# Fitting a Minibinder to a Hydrogenase Maturation Factor

The target is a bacterial hydrogenase maturation factor. Its binding site spans strands, loops and a helical region, mixing hydrophobic side chains with acidic ones.

Target sequence: MCLAIPAKITEIKNDSLATVDILGVTRDIALDLTPNAGVGDFVLVHAGFAIEVVDPEYAQETIDLVKQFPELIGAELPSAEVSAREETLR

The binder has 70 residues and three helices.

Starting sequence: GFSRARVMAALDLIIPAMEAVGPAGMARFRDRLMRRFPSEEVHRNIRRFFRLIRRFMEAALRRFRALRAQ

All structures here are computer models, and the outcomes are predictions drawn from them, not measurements. Each design is made from the best design so far and compared with it, and changes carry forward only when the design ranks better.

## The rim and the strand face

Problem: Binder F2, in the opening loop, touches target D15, S16, L31, D32 and P35. Binder R36, in helix 2, forms a salt bridge with target E71. What do F2→Y and R36→K do?

Solution: The design ranks about the same. Y2 retains only target P35, K36 keeps the bridge, and binder N45 gains target F69. The broad contact of F2 seems dispensable.

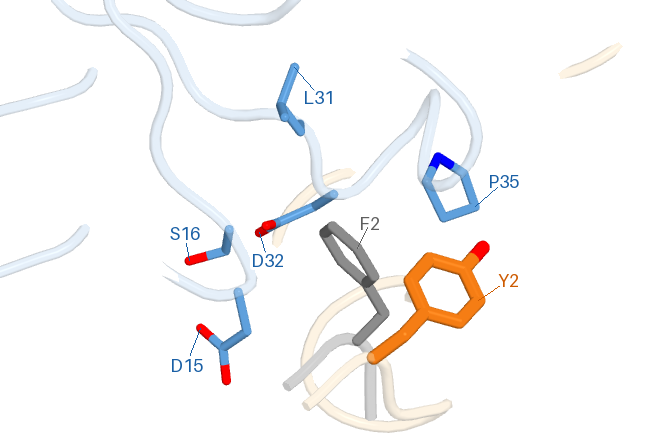
F2→Y, with the old side chain gray, the new one orange, and target D15, S16, L31, D32 and P35 blue. Throughout, dashed lines are the polar contacts of just the one model drawn; the text follows the consensus of the predictions, so the two can differ.

Problem: Binder M18, in helix 1, rests against target H46, while F64, in helix 3, lies on target L33 and I51. How do M18→L and F64→W fare?

Solution: This is a far poorer predicted binder. It cannot be placed reliably on the target, so contacts offer no explanation. Branched leucine or bulky tryptophan may fit badly.

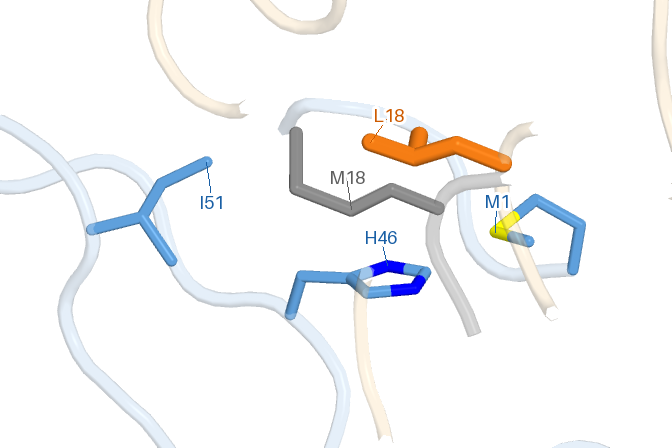
M18→L beside target M1, H46 and I51.

Problem: Binder R36 pairs with target E71, and R48, in helix 3, with target E61. What follows from R36→H and R48→K?

Solution: The modelled interaction gets weaker. H36 has no lasting contact, and K48 keeps its salt bridge but loses its packing. Histidine is short and mostly uncharged, so the missing bridge is a plausible cause, though either change could contribute.

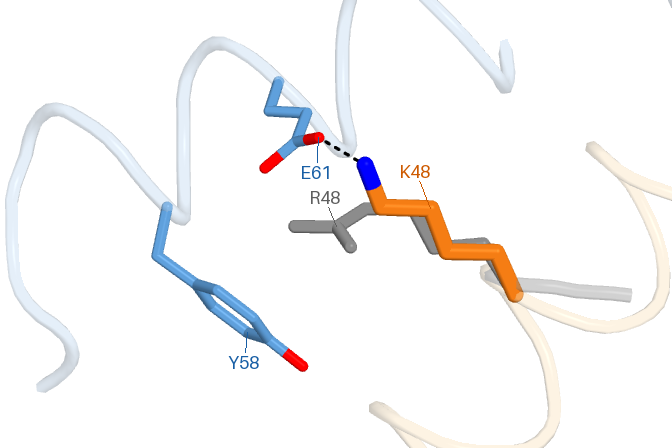
R48→K near target Y58 and E61.

Problem: In helix 2, binder F29 touches target L3 and L72, while R32 has no consistent partner. What about F29→Y with R32→E?

Solution: Predicted binding hardly moves. Y29 only grazes target E76, and E32 also lacks a partner, suggesting that the hydrophobic contacts of F29 are not essential.

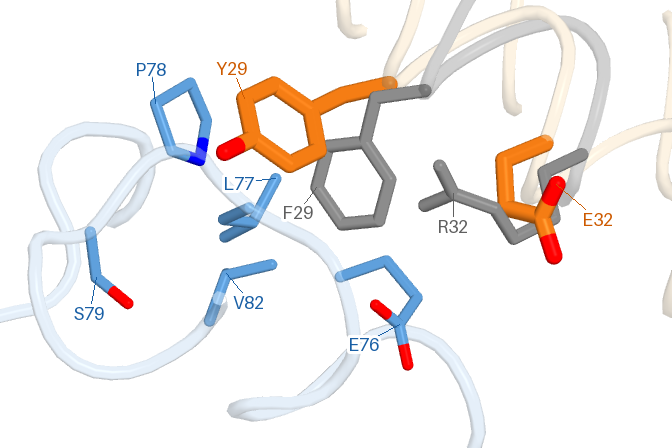
F29→Y and R32→E near target E76, L77 and P78, with the old binder laid onto the new pose.

## Along helix 3 and its neighbours

Problem: Binder F56, in helix 3, meets target L44, E52 and V54. What happens with F56→Q alone?

Solution: The change is predicted to strengthen binding and carries forward. Q56 keeps target L44 and reaches target Y58. Binder M57 gains target A4, while binder G1 loses a backbone hydrogen bond with target D15. A slimmer, polar side chain may suit this partly acidic patch better than a ring.

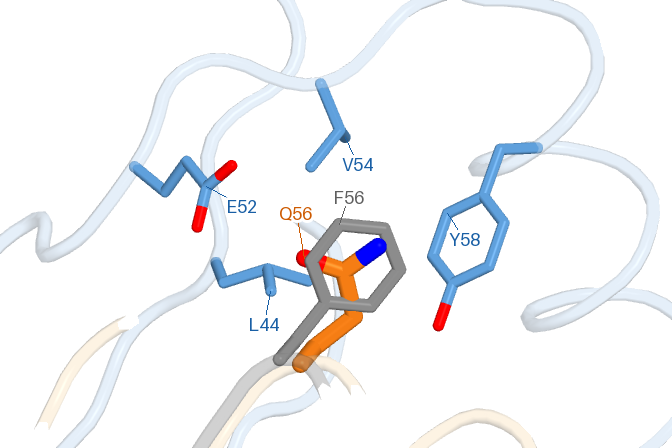
F56→Q among target L44, E52, V54 and Y58.

Problem: Also in helix 3, binder F49 contacts target L3, T62, L65, V66 and L72, while A59 has no regular contact. What do F49→L and A59→K bring?

Solution: The design ranks better, and both changes stay. L49 nestles against target L65, V66 and F69, and K59 forms a salt bridge with target E52. Binder I53 and A60 gain target L3 and I51 respectively, although binder A17 loses a backbone hydrogen bond with target H46. The new charge pair, a closer helix fit, or both may help.

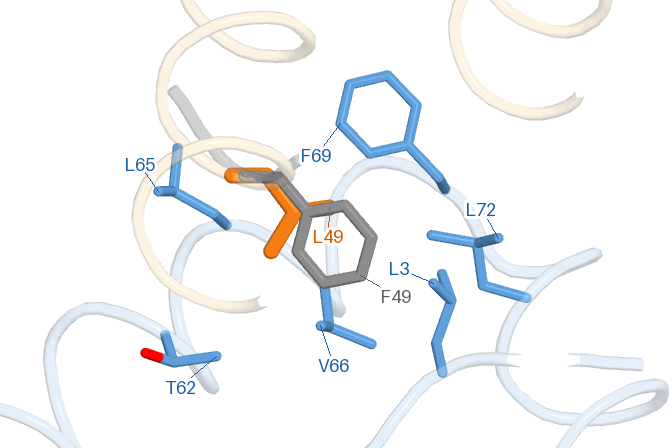
Binder F49→L among target L3, T62, L65, V66, F69 and L72.

Problem: Binder F2 now touches target D15 and S16, and I53, in helix 3, touches target L3. Do F2→P and I53→M matter?

Solution: The ranking is essentially unchanged. P2 shifts to target D32 and P35, and M53 keeps target L3 while adding T62. Both positions appear to allow some reshaping.

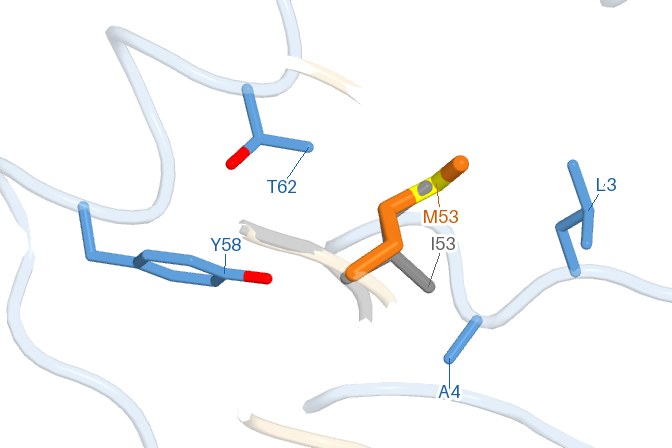
I53→M beside target L3, A4, Y58 and T62.

## Around target I51 and the nearby loops

Problem: In helix 3, binder A60 sits on target I51, while R63 hydrogen-bonds to that residue's backbone and pairs with target E52. How do A60→N and R63→K compare?

Solution: The modelled interaction stays about level. K63 loses both polar links and merely brushes target I51, while N60 contacts target I51 and hydrogen-bonds to target E52. The gain may offset the losses.

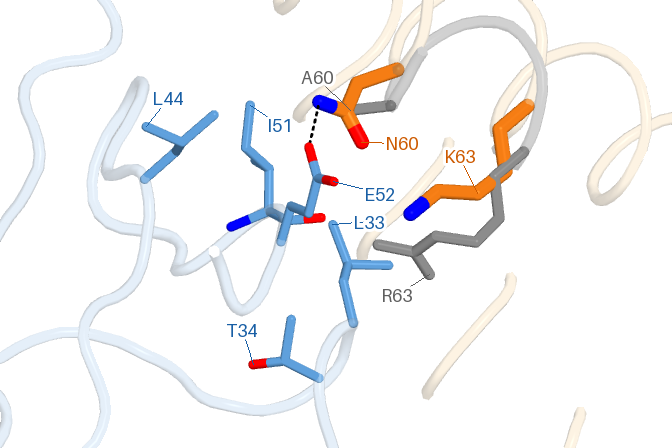
A60→N and R63→K near target L33, L44, I51 and E52.

Problem: Binder A10, in helix 1, lies against target L33 and F49, and A60 against target I51. What if A10→M accompanies A60→N?

Solution: This is expected to be a much weaker binder. M10 trades target L33 for D32, N60 again bonds to target E52, and binder R63 loses its salt bridge. The previous design tolerates both N60 and the loss of that bridge, so crowding by methionine is the likelier cause, though it is not tested alone.

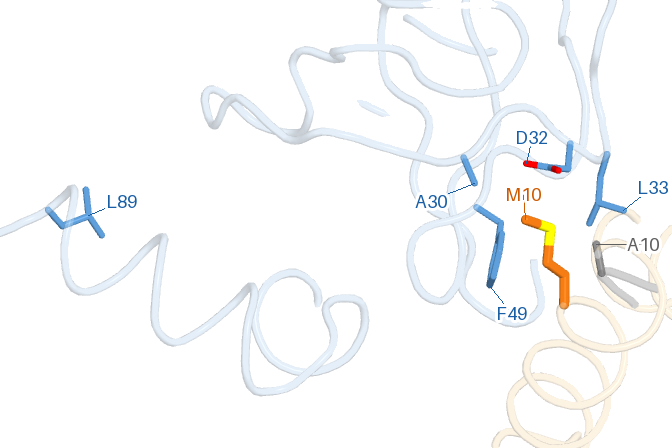
A10→M beside target D32, L33 and F49.

Problem: Binder F64 covers target L33 and I51. What does adding a hydroxyl through F64→Y do?

Solution: It is predicted to weaken binding. Y64 keeps both contacts and hydrogen-bonds to the backbone of target I51, and binder A17 regains its bond with target H46. However, binder A60 loses target I51. The new bonds may not repay the disturbed packing and the cost of taking a hydroxyl out of water.

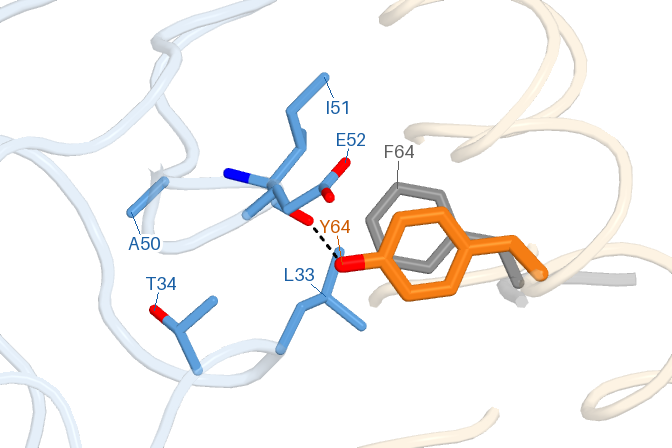
F64→Y near target L33, A50, I51 and E52.

Problem: Binder R6, in helix 1, now only skims target S16 and D32, while I53 leans on target L3. What comes of R6→Q and I53→L?

Solution: The design ranks far worse. No dependable arrangement of the complex emerges, so contacts cannot explain why. Losing a positive charge near an acidic loop is one possibility, and the different branching of leucine is another.

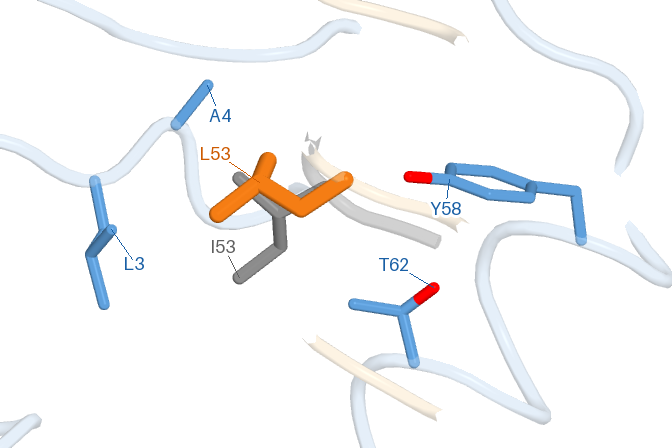
I53→L near target L3, A4, Y58 and T62, with the variant laid onto the earlier design's pose.

## The binder's loops and the target's N-terminus

Problem: Binder F29 contacts target L3 and L72, and F37, in the loop after helix 2, contacts target F69 and E71. How does the pair F29→E and F37→Y perform?

Solution: The result is a better predicted binder and becomes the best design so far. E29 moves to target M1, while Y37 keeps the ring's contacts and adds a hydrogen bond to target E71. A carboxylate is a good partner for a hydroxyl, which may explain the gain, but E29 could share the credit.

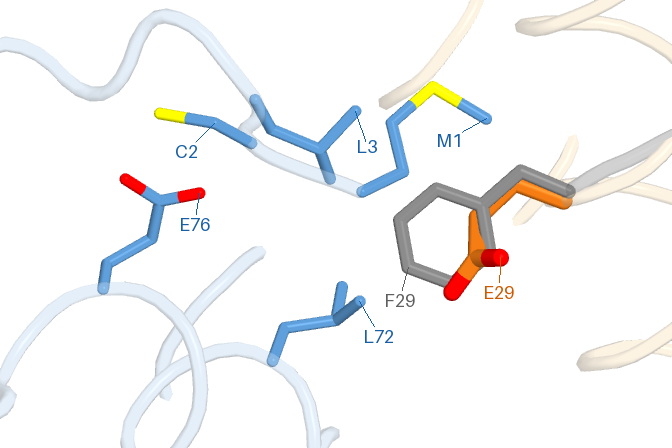
F29→E among target M1, C2, L3, L72 and E76.

Problem: Binder F2 again spans target D15, S16, L31, D32 and P35, and F50, in helix 3, touches target L3. What is the effect of F2→P with F50→I?

Solution: The modelled interaction gets stronger, and both changes are kept. P2 rests on target D32 and P35, and I50 retains target L3. Binder M18, E29 and N45 gain target I51, L3 and Q68 respectively, while binder V21 loses target M1. Smaller side chains may let the binder settle more snugly. Proline brings no gain in its earlier pairing, which hints at I50, but the backgrounds differ.

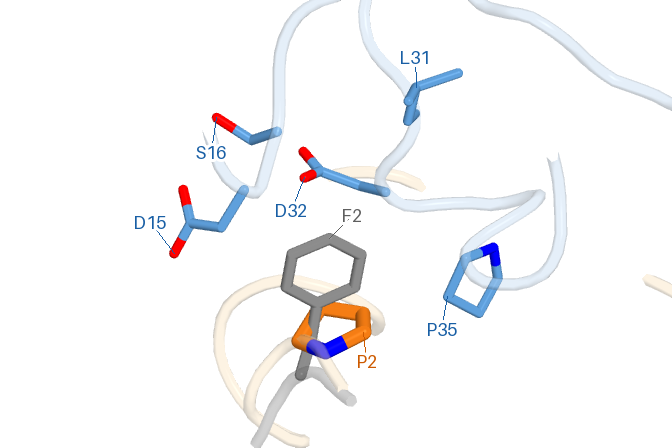
F2→P beside target D15, S16, L31, D32 and P35.

Problem: Binder R6 now forms a salt bridge with target D32. Does R6→K make a difference?

Solution: Predicted binding is about the same. K6 touches target D32 without the bridge and hydrogen-bonds to target S16, while binder M18 loses target I51. Either long, positive side chain seems acceptable.

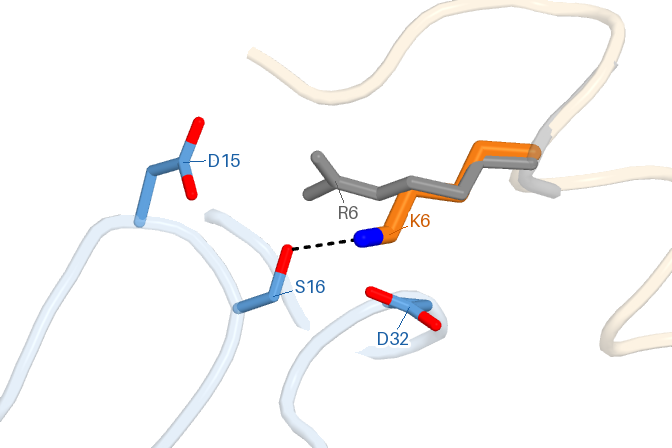
R6→K near target D15, S16 and D32.

## The hydrophobic patch beside the target's helices

Problem: Binder L33, in helix 2, meets target F69 and L72, and binder L49 meets target L65, V66 and F69. Where do L33→M and L49→S lead?

Solution: Together they are predicted to weaken binding greatly. M33 keeps its partners, but S49 holds only target L65. Binder E29 and I50 lose target L3, and binder N45 loses target Q68. Small, polar serine probably leaves the hydrophobic patch underfilled.

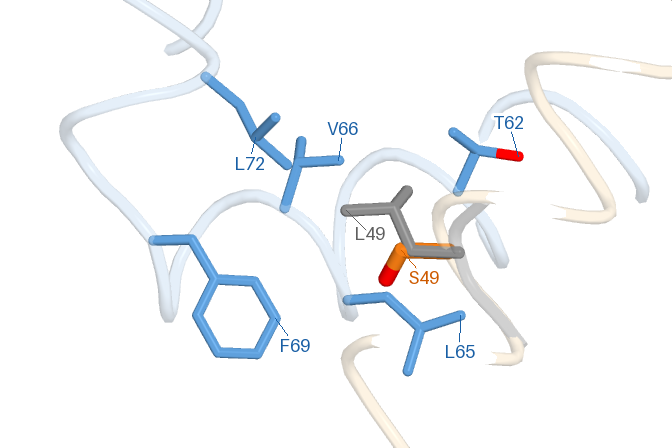
L49→S among target T62, L65, V66, F69 and L72.

Problem: Binder E29 touches target L3, and I53 touches target L3 and A4. What do E29→K and I53→V do?

Solution: The design ranks about level with the best design so far. K29 contacts target C2 and L72 and forms a salt bridge with target E76, while V53 keeps only target L3. Binder M18, N45 and I50 lose target I51, Q68 and L3 respectively. The new bridge may just balance the lost packing.

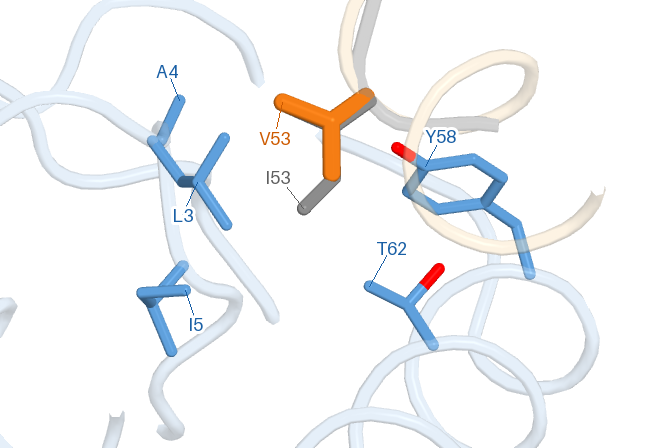
I53→V beside target L3, A4, I5, Y58 and T62.

## What this target wants from a binder

The best design overall carries F2→P, F29→E, F37→Y, F49→L, F50→I, F56→Q and A59→K. It is expected to be a far stronger binder than the start, and its interface is modelled with confidence.

Final sequence: GPSRARVMAALDLIIPAMEAVGPAGMARERDRLMRRYPSEEVHRNIRRLIRLIRRQMEKALRRFRALRAQ

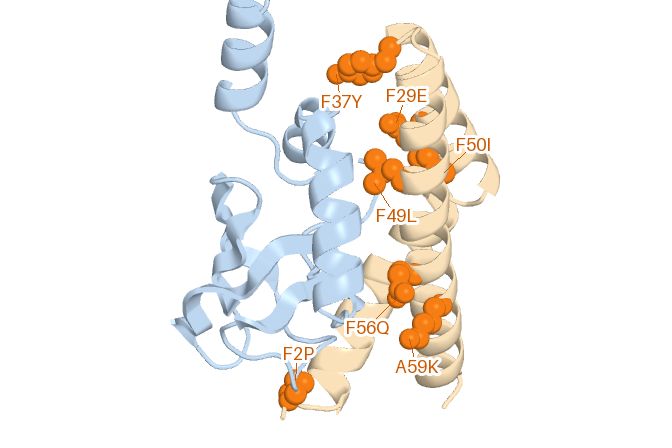
The final complex, with the target pale blue, the binder pale orange and side chains that differ from the start as orange spheres.

The predictions favor a hydrophobic centre with carefully sized side chains. Binder A10, L11, L13, I14, M18 and F64 cover the surface formed by target L33, F49 and I51. Binder L33, V42, I46 and L49 gather around target F69, while binder I50, I53 and M57 meet target L3. Several of these positions are never varied, so their role rests on modelled contacts alone.

Around that centre, the predictions favor positive side chains facing the target's acids: binder R6 with target D32, R36 with target E71, R48 with target E61, and K59 and R63 with target E52. Lysine also appears to serve at binder positions 6 and 36. Glutamine is preferred to phenylalanine at 56, tyrosine at 37 offers a hydrogen bond, and positions 2 and 29 accept varied chemistry.

The predictions argue directly against tyrosine at binder position 64, despite its extra hydrogen bond. Paired changes suggest, less firmly, avoiding bulk at 10, a small polar residue at 49 and loss of positive charge at 36. The combinations M18→L with F64→W and R6→Q with I53→L are also strongly disfavored, although which member of each pair is responsible remains open.